# Notes on an antibody Fv against V-type ATP synthase subunit F

Target, bacterial V-type ATP synthase subunit F: MMEIALIGDRHTIYGFRLAGIKKTFLIEDSRQEDIRGILKDLFEDSTALILITEKIAAKIRVLLEEANRFRKGIMPIILQIPDSGGPLISAVDPMRELIKRTVGFEIA

Starting antibody, VH and VL, each numbered sequentially from its first residue: VH: EVQLVESGGGLVQPGGSLRLSCAASGFTFSDYEIHWVRQAPGKGLEWVASILASIGFISYADSVKGRFTISADTSKNTAYLQMNSLRAEDTAVYYCARPDPSKPYGLSPYDLAYWGQGTLVTVSS VL: DIQMTQSPSSLSASVGDRVTITCRASQSIYLLLAWYQQKPGKAPKLLIYSASYLQSGVPSRFSGSRSGTDFTLTISSLQPEDFATYYCQQTLIPPLTFGQGTKVEIK

The two are predicted to dock like this:
């Protein structure tokens, strides 16, 4: 079963939970070792798509590169999304459609 | 100082209704989820429902869906749990709780750092 | 729903003992587990979040660890104020299910 994960700040998590994404990780002041562990677990699990906000992706670029070196196939796809500075509700439908086309199923 | 105070508990017959209140102070109410957690006498904790008032995000446990309604009045800094069609198994102390999503090294917005002292609901004939 | 299975359901221990309590998730919850302490007639108190991080004001004799879907709360040297019931809770996805609890009693 294909799953979607979101790594983001508090407001982004709440916005995407309205959009139906339930597997979320709050990463604002987290230790790199914890983030490395989460990424390793997500790459080992059946995660199809990892959404990461731009500021957090920049902070953990090295960890993302580490995880990507051990990728065994095309999944998980890592997609950077804008930070929660704007109205996430209005962006939800375009993001759902992009995700659906990328992974081949609708987000519930 | 963060404070949560539950009220509205009491004795009610099966099939009856009761509304619980969770009065909050010491924080910006609409910025945080309010959770209801219950504990039947001599039993463990059971998560019931949550609300984030700023965006209307609501979740329920399956055991209460369709019977309980969580709501909030941000002008009064108060969350409510409207309990309808009450059953004997709903007898419990009901706590409201708030997470602290700003904790260092927190990975979840759901770690319940602040709790009220609870209000007892007894459902019996 | 993610089920959380706690063991033991109760234990007896003496002041100074090392106590361990385990909690198993029915599926992966990553590091997203909290531990609570509850004394009779009182609300639960958050002890540990994200599997291993101590909440502010919690003594360092408390620690948490994870191995896969198995989580452990350890009290390194039990104190009189530690006799209580302990609950784990998965904090990944609502419903935010709790373990059944472990009562720690004076031997």
């Amino acid at each position: 079963m294909m799953e979607i994960a979101l790594i983001g700040d508090r407001h982004t998590i709440y916005g995407f939970r309205l959009a139906g994404i339930k597997k979320t990780f709050l990463i604002e002041d987290s230790r790199q070792e914890d983030i490395r562990g989460i990424l390793k677990d997500l790459f080992e699990d059946s995660t199809a798509l990892i959404l990461i906000t731009e500021k957090i992706a920049a902070k953990i670029r090295v960890l993302l590169e580490e995880a990507n070196r051990f990728r065994k196939g095309i999944m998980p796809i890592i997609l950077q999304i804008p930070d929660s500075g704007g109205p996430l509700i209005s962006a939800v439908d375009p993001m759902r459609e992009l995700i659906k086309r990328t992974v081949g199923f609708e987000i519930a | 100082e963060v404070q949560l105070v539950e009220s509205g508990g009491g004795l009610v017959q099966p099939g009856g209704s009761l509304r619980l209140s969770c009065a909050a102070s010491g924080f910006t109410f609409s910025d945080y989820e309010i959770h209801w957690v219950r504990q039947a006498p001599g039993k463990g904790l059971e998560w019931v429902a949550s609300i984030l008032a700023s965006i209307g995000f609501i979740s329920y446990a399956d055991s209460v869906k369709g019977r309980f309604t969580i709501s909030a009045d941000t002008s009064k800094n108060t969350a409510y749990l409207q309990m309808n069609s009450l059953r004997a198994e709903d007898t419990a102390v009901y706590y409201c709780a708030r997470p602290d999503p700003s904790k260092p090294y927190g990975l979840s917005p759901y770690d319940l750092a602040y709790w009220g002292q609870g209000t007892l609901v007894t459902v019996s004939s | 729903d993610i089920q959380m299975t706690q063991s033991p359901s109760s234990l007896s221990a003496s002041v100074g003992d090392r106590v361990t309590i385990t909690c198993r998730a029915s599926q992966s919850i990553y590091l997203l587990l909290a531990w609570y302490q509850q004394k009779p007639g009182k609300a639960p108190k958050l002890l540990i979040y994200s599997a291993s991080y101590l909440q502010s004001g919690v003594p360092s004799r408390f620690s948490g660890s994870r191995s896969g879907t198995d989580f452990t709360l350890t009290i390194s040297s039990l104190q009189p104020e530690d006799f209580a019931t302990y609950y784990c809770q998965q904090t990944l996805i609502p419903p935010l299910t709790f373990g059944q609890g472990t009562k720690v009693e004076i031997k």

Every structure and every binding effect in these notes was computed, not measured.

## 1. VL I93E

The first candidate carried one edit in CDR-L3, VL I93E. In the starting design, I93 rested against target K22, a lysine in a loop.

Judged against the starting design, the I93E variant's predicted hold on the target was looser, so the starting design remained the current lead. The model gave no dependable placement for E93. An acidic side chain near a lysine looks favorable on charge alone, so the contacts do not explain this loss.

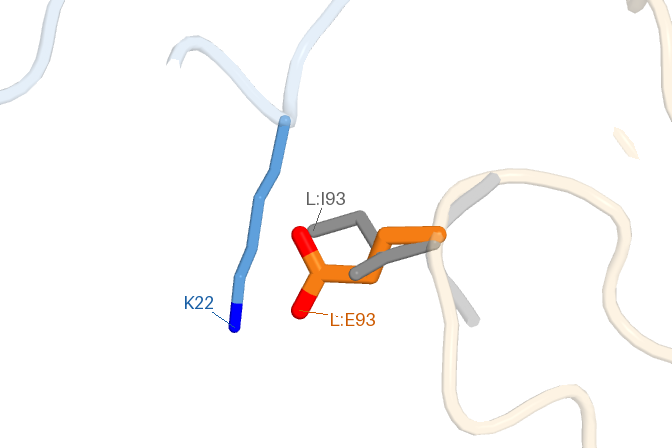
VL I93E in close-up with target K22, the old side chain in gray, the new one in orange and the target in blue. The close-ups each come from a single predicted structure, whose polar contacts are dashed; the discussion ignores those that don't recur across predictions.

## 2. VH S108T with VL L31I

This candidate paired an edit in CDR-H3, VH S108T, with one in CDR-L1, VL L31I. S108 only grazed target L26, while L31 lay against target D34.

With both edits in place, binding was predicted to be far weaker than for the current lead, which stayed unchanged. Neither new residue could be placed with confidence. Both edits are chemically mild, and the earlier contacts give no clear reason for so large a drop. Nor can the loss be assigned to one edit.

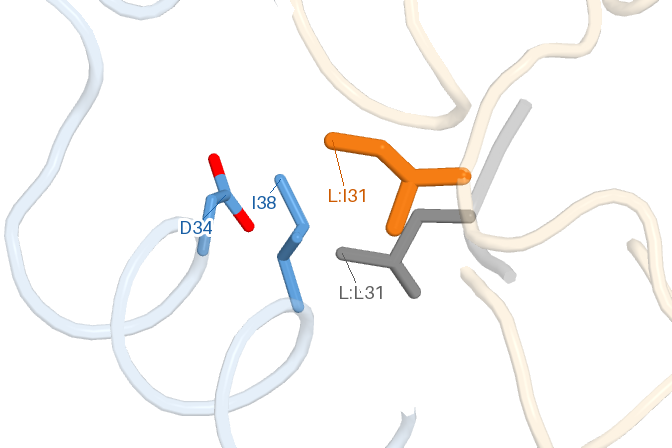
VL L31I in close-up, with target residues D34 and I38.

## 3. VH L52V

The edit was VH L52V, in CDR-H2. L52 made nonpolar contact with target Y14, a helix residue that several VH side chains shared.

Introduced into the binder, L52V gave a predicted affinity that was compromised, and the current lead was kept. V52 had no reliable modelled position. Valine is smaller than leucine, so it may have covered less of the Y14 ring.

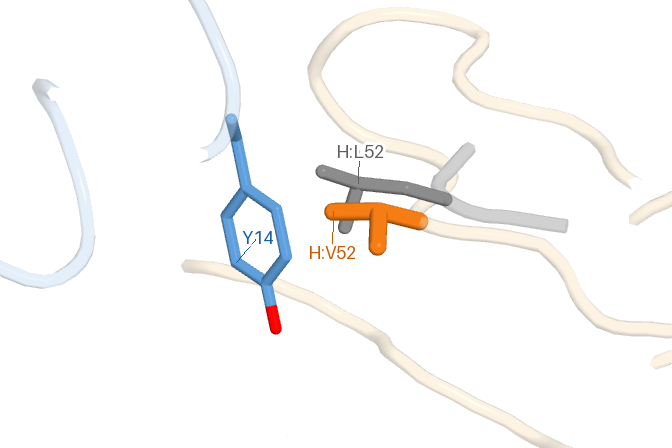
VH L52V in close-up, with target Y14.

## 4. VL S28I with VL Y30D

Both edits fell in CDR-L1. S28 had no lasting contact with the target. Y30 was much busier: it hydrogen-bonded to target K23 and D45 and lay against K23, F25, D41 and L42.

In terms of predicted binding, the pair was a large step backward from the current lead, which stood. Neither new side chain was placed confidently. A likely factor is that aspartate lacks the aromatic ring with which Y30 covered this mixed patch, though S28I was not tested separately.

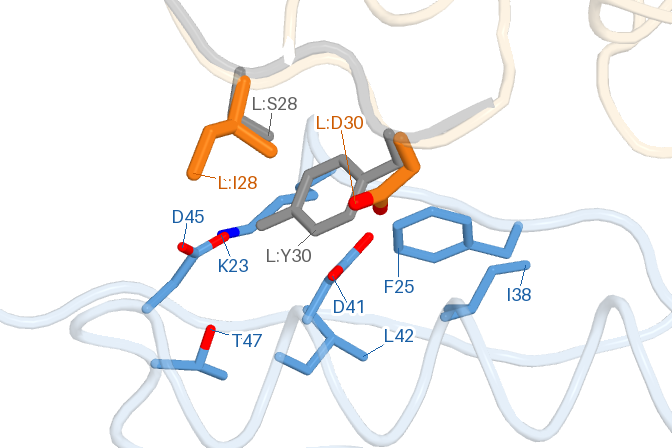
VL S28I and Y30D, laid onto the earlier design's pose, with target residues K23, F25, I38, D41, L42, D45 and T47.

## 5. VH F57I with VL Y53W

VH F57I changed CDR-H2, and VL Y53W changed CDR-L2. F57 touched target R17 and L18. Y53 lay against target R31 and D34 and hydrogen-bonded to both.

VH F57I + VL Y53W -> predicted affinity parity. The current lead was retained. I57 kept R17 but not L18; W53 kept its contact with R31 and its hydrogen bond to D34. Elsewhere, the backbone of VH D31 gained a hydrogen bond to target R10, VH Y105 gained a backbone-to-backbone one with target D29, and VH E33 lost Y14. These gains and losses may have roughly balanced.

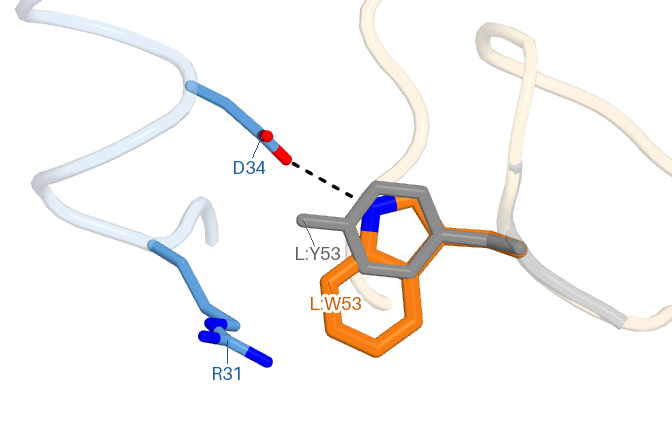
VL Y53W in close-up, with target residues R31 and D34.

## 6. VH G106D with VH L107K

Two neighbors in CDR-H3 changed together. G106 brushed target L26 and S30. L107 shared a backbone-to-backbone hydrogen bond with target L26, and its side chain sat against target I38.

Judged against the current lead, this variant's predicted hold on the target was much looser, and the lead did not change. No trustworthy contacts emerged for D106 or K107. Lysine's charge probably suited nonpolar I38 less well than leucine did, but G106D may also have contributed.

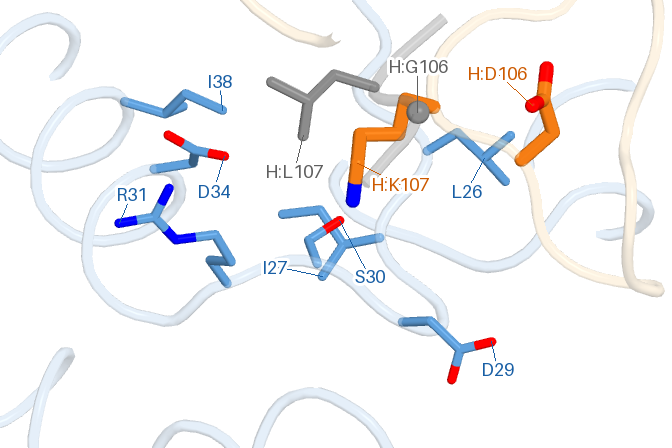
VH G106D and L107K, laid onto the earlier design's pose, with target residues L26, I27, D29, S30, R31, D34 and I38.

## 7. VL Y30L with VL Y53F

This candidate replaced two VL tyrosines. Y30 bonded to target K23 and D45 while covering K23, F25, D41 and L42; Y53 bonded to and touched target R31 and D34.

With Y30L and Y53F in place, predicted binding was far weaker than for the current lead, which was carried on. The model did not settle L30 or F53. Both edits remove a hydroxyl from a charged, polar part of the target, and that is a plausible cause. The pairing leaves their separate shares unknown.

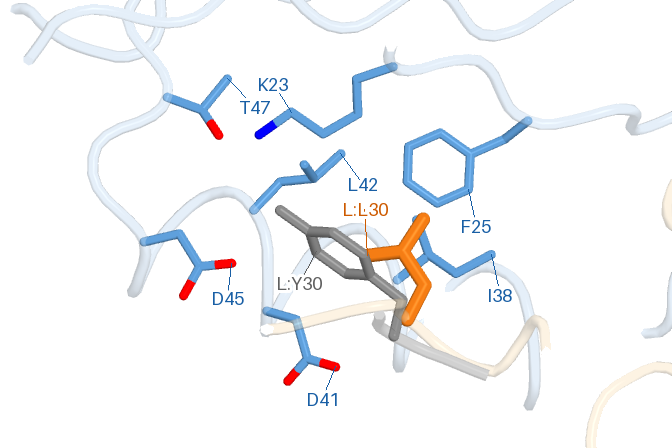
VL Y30L, laid onto the earlier design's pose, with target residues K23, F25, I38, D41, L42, D45 and T47.

## 8. VH I55F with VH G106S

VH I55F lay in CDR-H2 and VH G106S in CDR-H3. I55 touched target Y14 and L18; G106 brushed target L26 and S30.

Introduced together, the edits gave a predicted affinity that was improved, and this candidate became the current lead. F55 held Y14 and L18 and also reached target G15. S106 still made only glancing contact, now with L26, D29 and S30. The larger aromatic side chain may have helped by covering more of the helix, but neither edit was isolated.

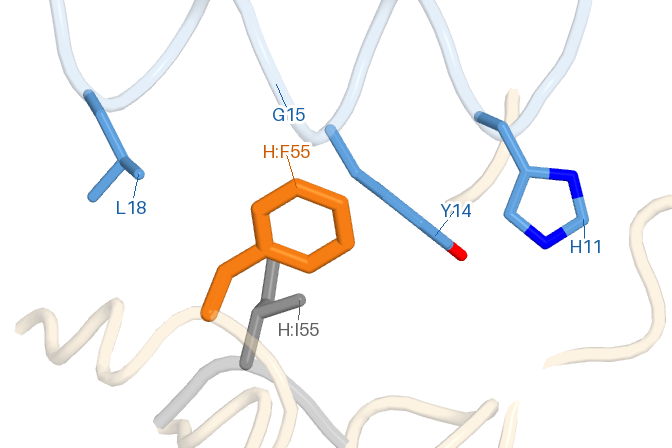
VH I55F in close-up, with target residues H11, Y14, G15 and L18.

## 9. VH P109V

Starting from the new lead, the edit was VH P109V in CDR-H3. P109 touched target Y14.

In terms of predicted binding, P109V was a large improvement over the current lead, and it was carried forward. V109 kept Y14 and added target I13 and L26. Since this was the only edit, the predicted gain belongs to it; wider nonpolar contact is the likely reason.

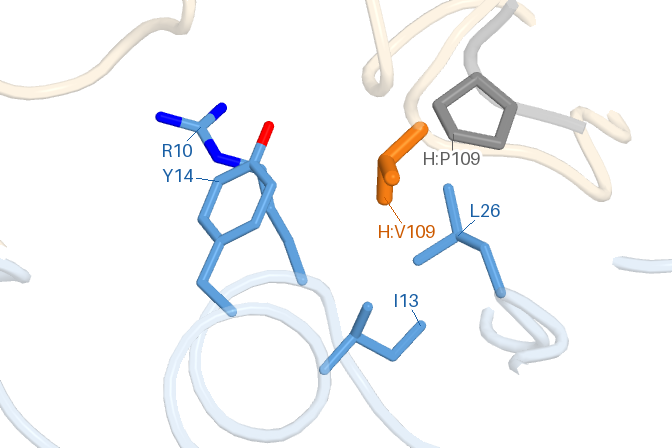
VH P109V in close-up, with target residues R10, I13, Y14 and L26.

## 10. VH F57L with VL I93E

VH F57L revisited a CDR-H2 position, and VL I93E returned on a changed background. F57 touched target R17 and L18; I93 lay against target K22.

VH F57L + VL I93E -> predicted affinity gain. This candidate became the current lead. L57 kept both contacts and added Y14, while E93 formed a salt bridge with K22. VL L31 also reached target I38 and VL L92 reached target K23, though VH V109 gave up L26. Opposite charges plausibly favor E93 beside K22, but I93E alone had lost in the starting design, so its share of this gain is uncertain.

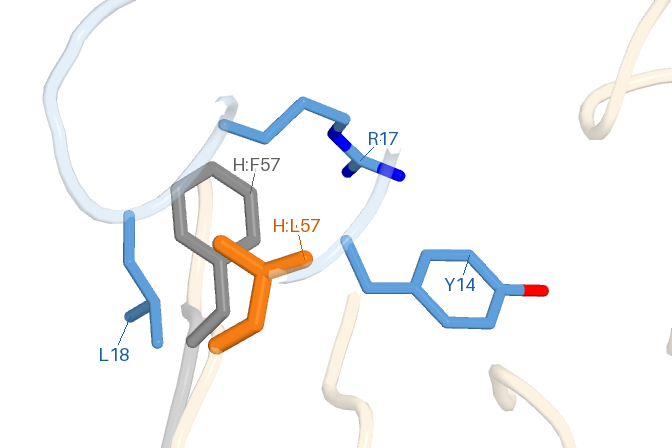
VH F57L in close-up, with target residues Y14, R17 and L18.

## 11. VH G56Y

The edit was VH G56Y in CDR-H2. G56 made only slight contact with target L18.

Judged against the current lead, the G56Y variant's predicted hold on the target was neither firmer nor looser, and the lead was kept. Y56 also did no more than skim L18. The added bulk apparently found no useful surface, which fits the flat result.

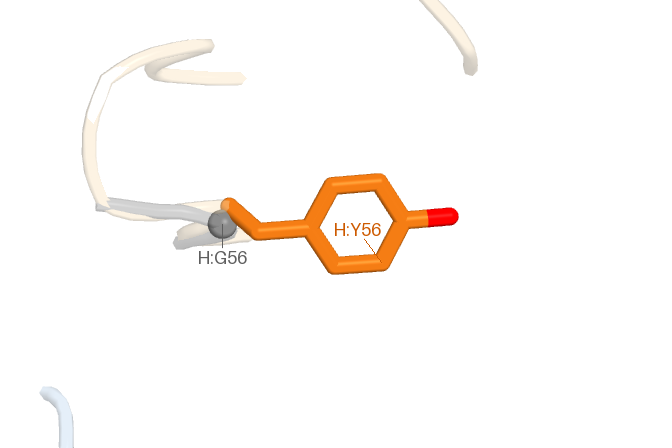
VH G56Y in close-up, with no target residue near enough to be drawn.

## 12. VH L57R with VL Y30P

L57 in CDR-H2 touched target Y14, R17 and L18. Y30 in CDR-L1 kept its hydrogen bonds to target K23 and D45 and its broad contact with K23, F25, D41 and L42.

With both edits in place, predicted binding was far weaker than for the current lead, which remained. The R57 side chain hydrogen-bonded to the backbone of target I13, and P30 touched F25, I38 and D41. VL S28 gained a hydrogen bond to D45, but VH D31 lost its backbone bond to R10, VH Y110 its bond to R17, and VL L31 its contact with I38. Proline cannot replace tyrosine's hydroxyl, a likely part of the loss, though L57R is not ruled out.

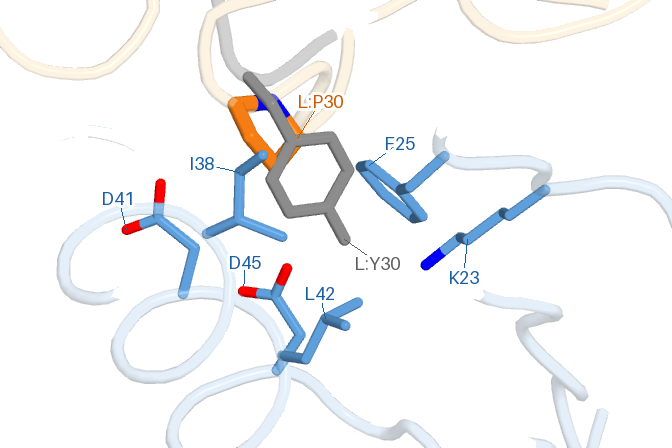
VL Y30P in close-up, with target residues K23, F25, I38, D41, L42 and D45.

## 13. VH E33L with VH S106L

In the current lead, E33 in CDR-H1 touched target Y14 and formed a salt bridge with target R17. S106 in CDR-H3 brushed target L26 and S30.

Introduced into the binder, E33L and S106L gave a predicted affinity that was badly compromised; the lead stood. Neither leucine had a dependable modelled position. Leucine cannot pair with R17's charge, which may account for some of the loss, but S106L changed too.

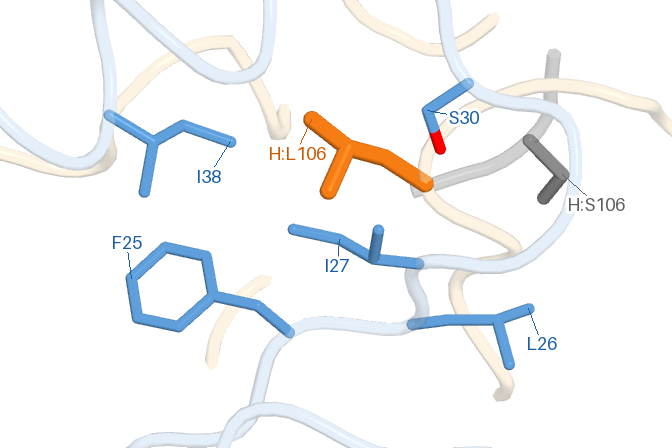
VH S106L, laid onto the earlier design's pose, with target residues F25, L26, I27, S30 and I38.

## 14. VH Y32E with VL L31K

Y32 in CDR-H1 lay against target R10. L31 in CDR-L1 touched target D34 and I38.

In terms of predicted binding, the pair was neither a gain nor a loss relative to the current lead, which was retained. E32 formed a salt bridge with R10, and K31 formed one with D34 while losing I38. The new charge pairs may have offset the nonpolar contact given up, although opposing effects of the two edits would look the same.

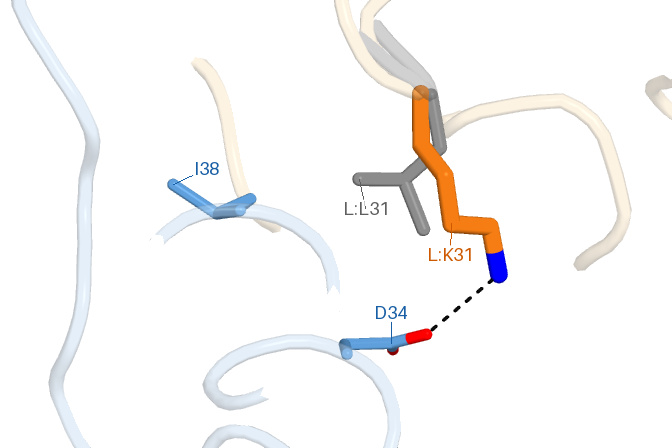
VL L31K in close-up, with target residues D34 and I38.

## 15. VH L57D with VH Y110P

L57 touched target Y14, R17 and L18. Y110, in CDR-H3, lay against target R17 and hydrogen-bonded to it.

VH L57D + VH Y110P -> large loss in predicted affinity. The current lead was unchanged. Neither D57 nor P110 was placed reliably. Proline lacks the hydroxyl of Y110, and aspartate lacks the nonpolar reach of L57, so either edit could have contributed.

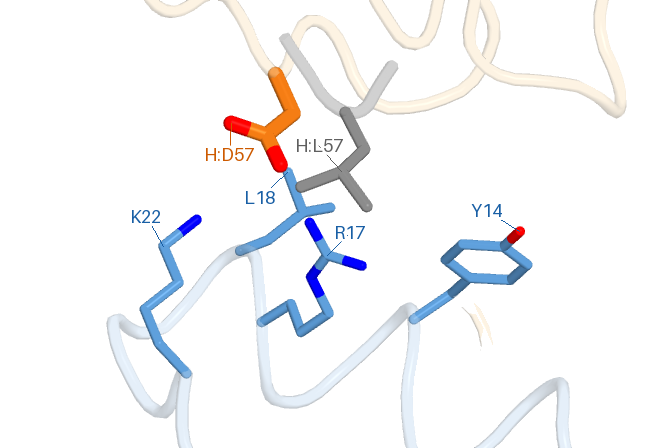
VH L57D in close-up, with target residues Y14, R17, L18 and K22.

## 16. VH E33Y

This edit changed E33 alone. E33 touched target Y14 and held a salt bridge with target R17.

Judged against the current lead, the E33Y variant's predicted hold on the target was much looser, so the lead was kept. Y33 still met Y14, but the salt bridge was gone. VH D31 also lost its backbone bond to R10 and VH L107 its contact with D34, while VH Y105 gained a backbone-to-backbone bond with D29. Losing the negative charge opposite R17 is the likely main cause.

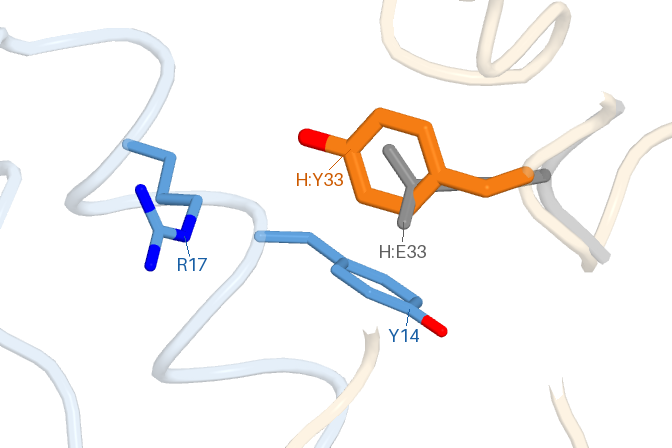
VH E33Y in close-up, with target residues Y14 and R17.

## 17. VH Y105W

The edit was VH Y105W in CDR-H3. Y105 lay against target D29, S30 and R31.

With Y105W in place, predicted binding was about the same as for the current lead, which was not replaced. W105 kept all three contacts, and its backbone added a hydrogen bond to D29. One large aromatic residue probably did the work of another here.

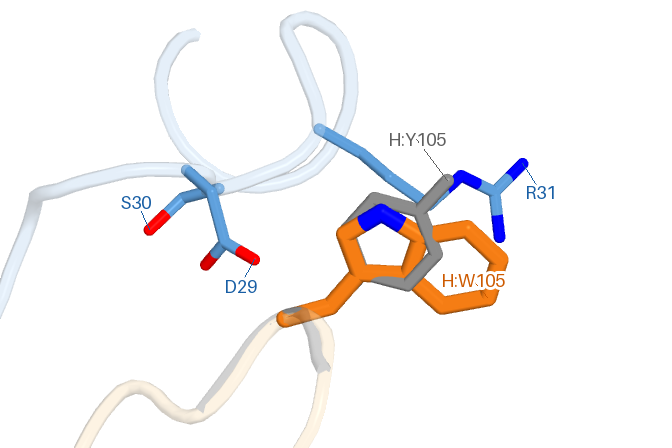
VH Y105W in close-up, with target residues D29, S30 and R31.

## The overall best

The best candidate was the one from section 10, combining VH I55F, F57L, G106S and P109V with VL I93E. Its predicted binding was far stronger than the starting design's.

Best design, VH and VL: VH: EVQLVESGGGLVQPGGSLRLSCAASGFTFSDYEIHWVRQAPGKGLEWVASILASFGLISYADSVKGRFTISADTSKNTAYLQMNSLRAEDTAVYYCARPDPSKPYSLSVYDLAYWGQGTLVTVSS VL: DIQMTQSPSSLSASVGDRVTITCRASQSIYLLLAWYQQKPGKAPKLLIYSASYLQSGVPSRFSGSRSGTDFTLTISSLQPEDFATYYCQQTLEPPLTFGQGTKVEIK

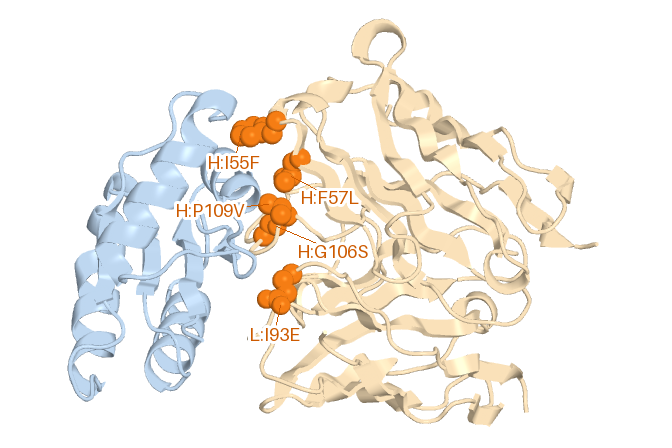
The whole final complex, with the target in pale blue, the binder in pale orange and the side chains that differ from the start as orange spheres.

## What this target wants from a binder

The predictions favor a VH surface that is nonpolar around target Y14 and L18, with a negative charge facing R17. V109 has the clearest support, as its gain came from a single edit. L52 should keep its size, since valine alone cost binding. F55 and L57 both arrived in improved pairs, so their individual value is less certain; arginine and aspartate at position 57 appeared only in large losses, also in pairs. E33 should stay acidic: tyrosine alone was costly, and leucine failed in company.

On the VL side, the predictions favor keeping Y30, whose ring and hydroxyl meet a mixed patch around target K23, F25, D41 and D45. Aspartate, leucine and proline there all came with large losses, though always beside another edit. At VL 53, tryptophan was tolerated in one pair, while phenylalanine belonged to a losing one. E93 suits K22 by charge, but its benefit seems to depend on the rest of the design.

Some positions look more forgiving. VH 105 accepted either large aromatic residue, and VH 56 gained nothing from added bulk. Charged residues at VH 32 and VL 31 were tolerated together, where each faced an opposite charge. In the middle of CDR-H3, caution is favored: G106D with L107K and S106L with E33L both lost heavily, so L107 is best left nonpolar and position 106 small.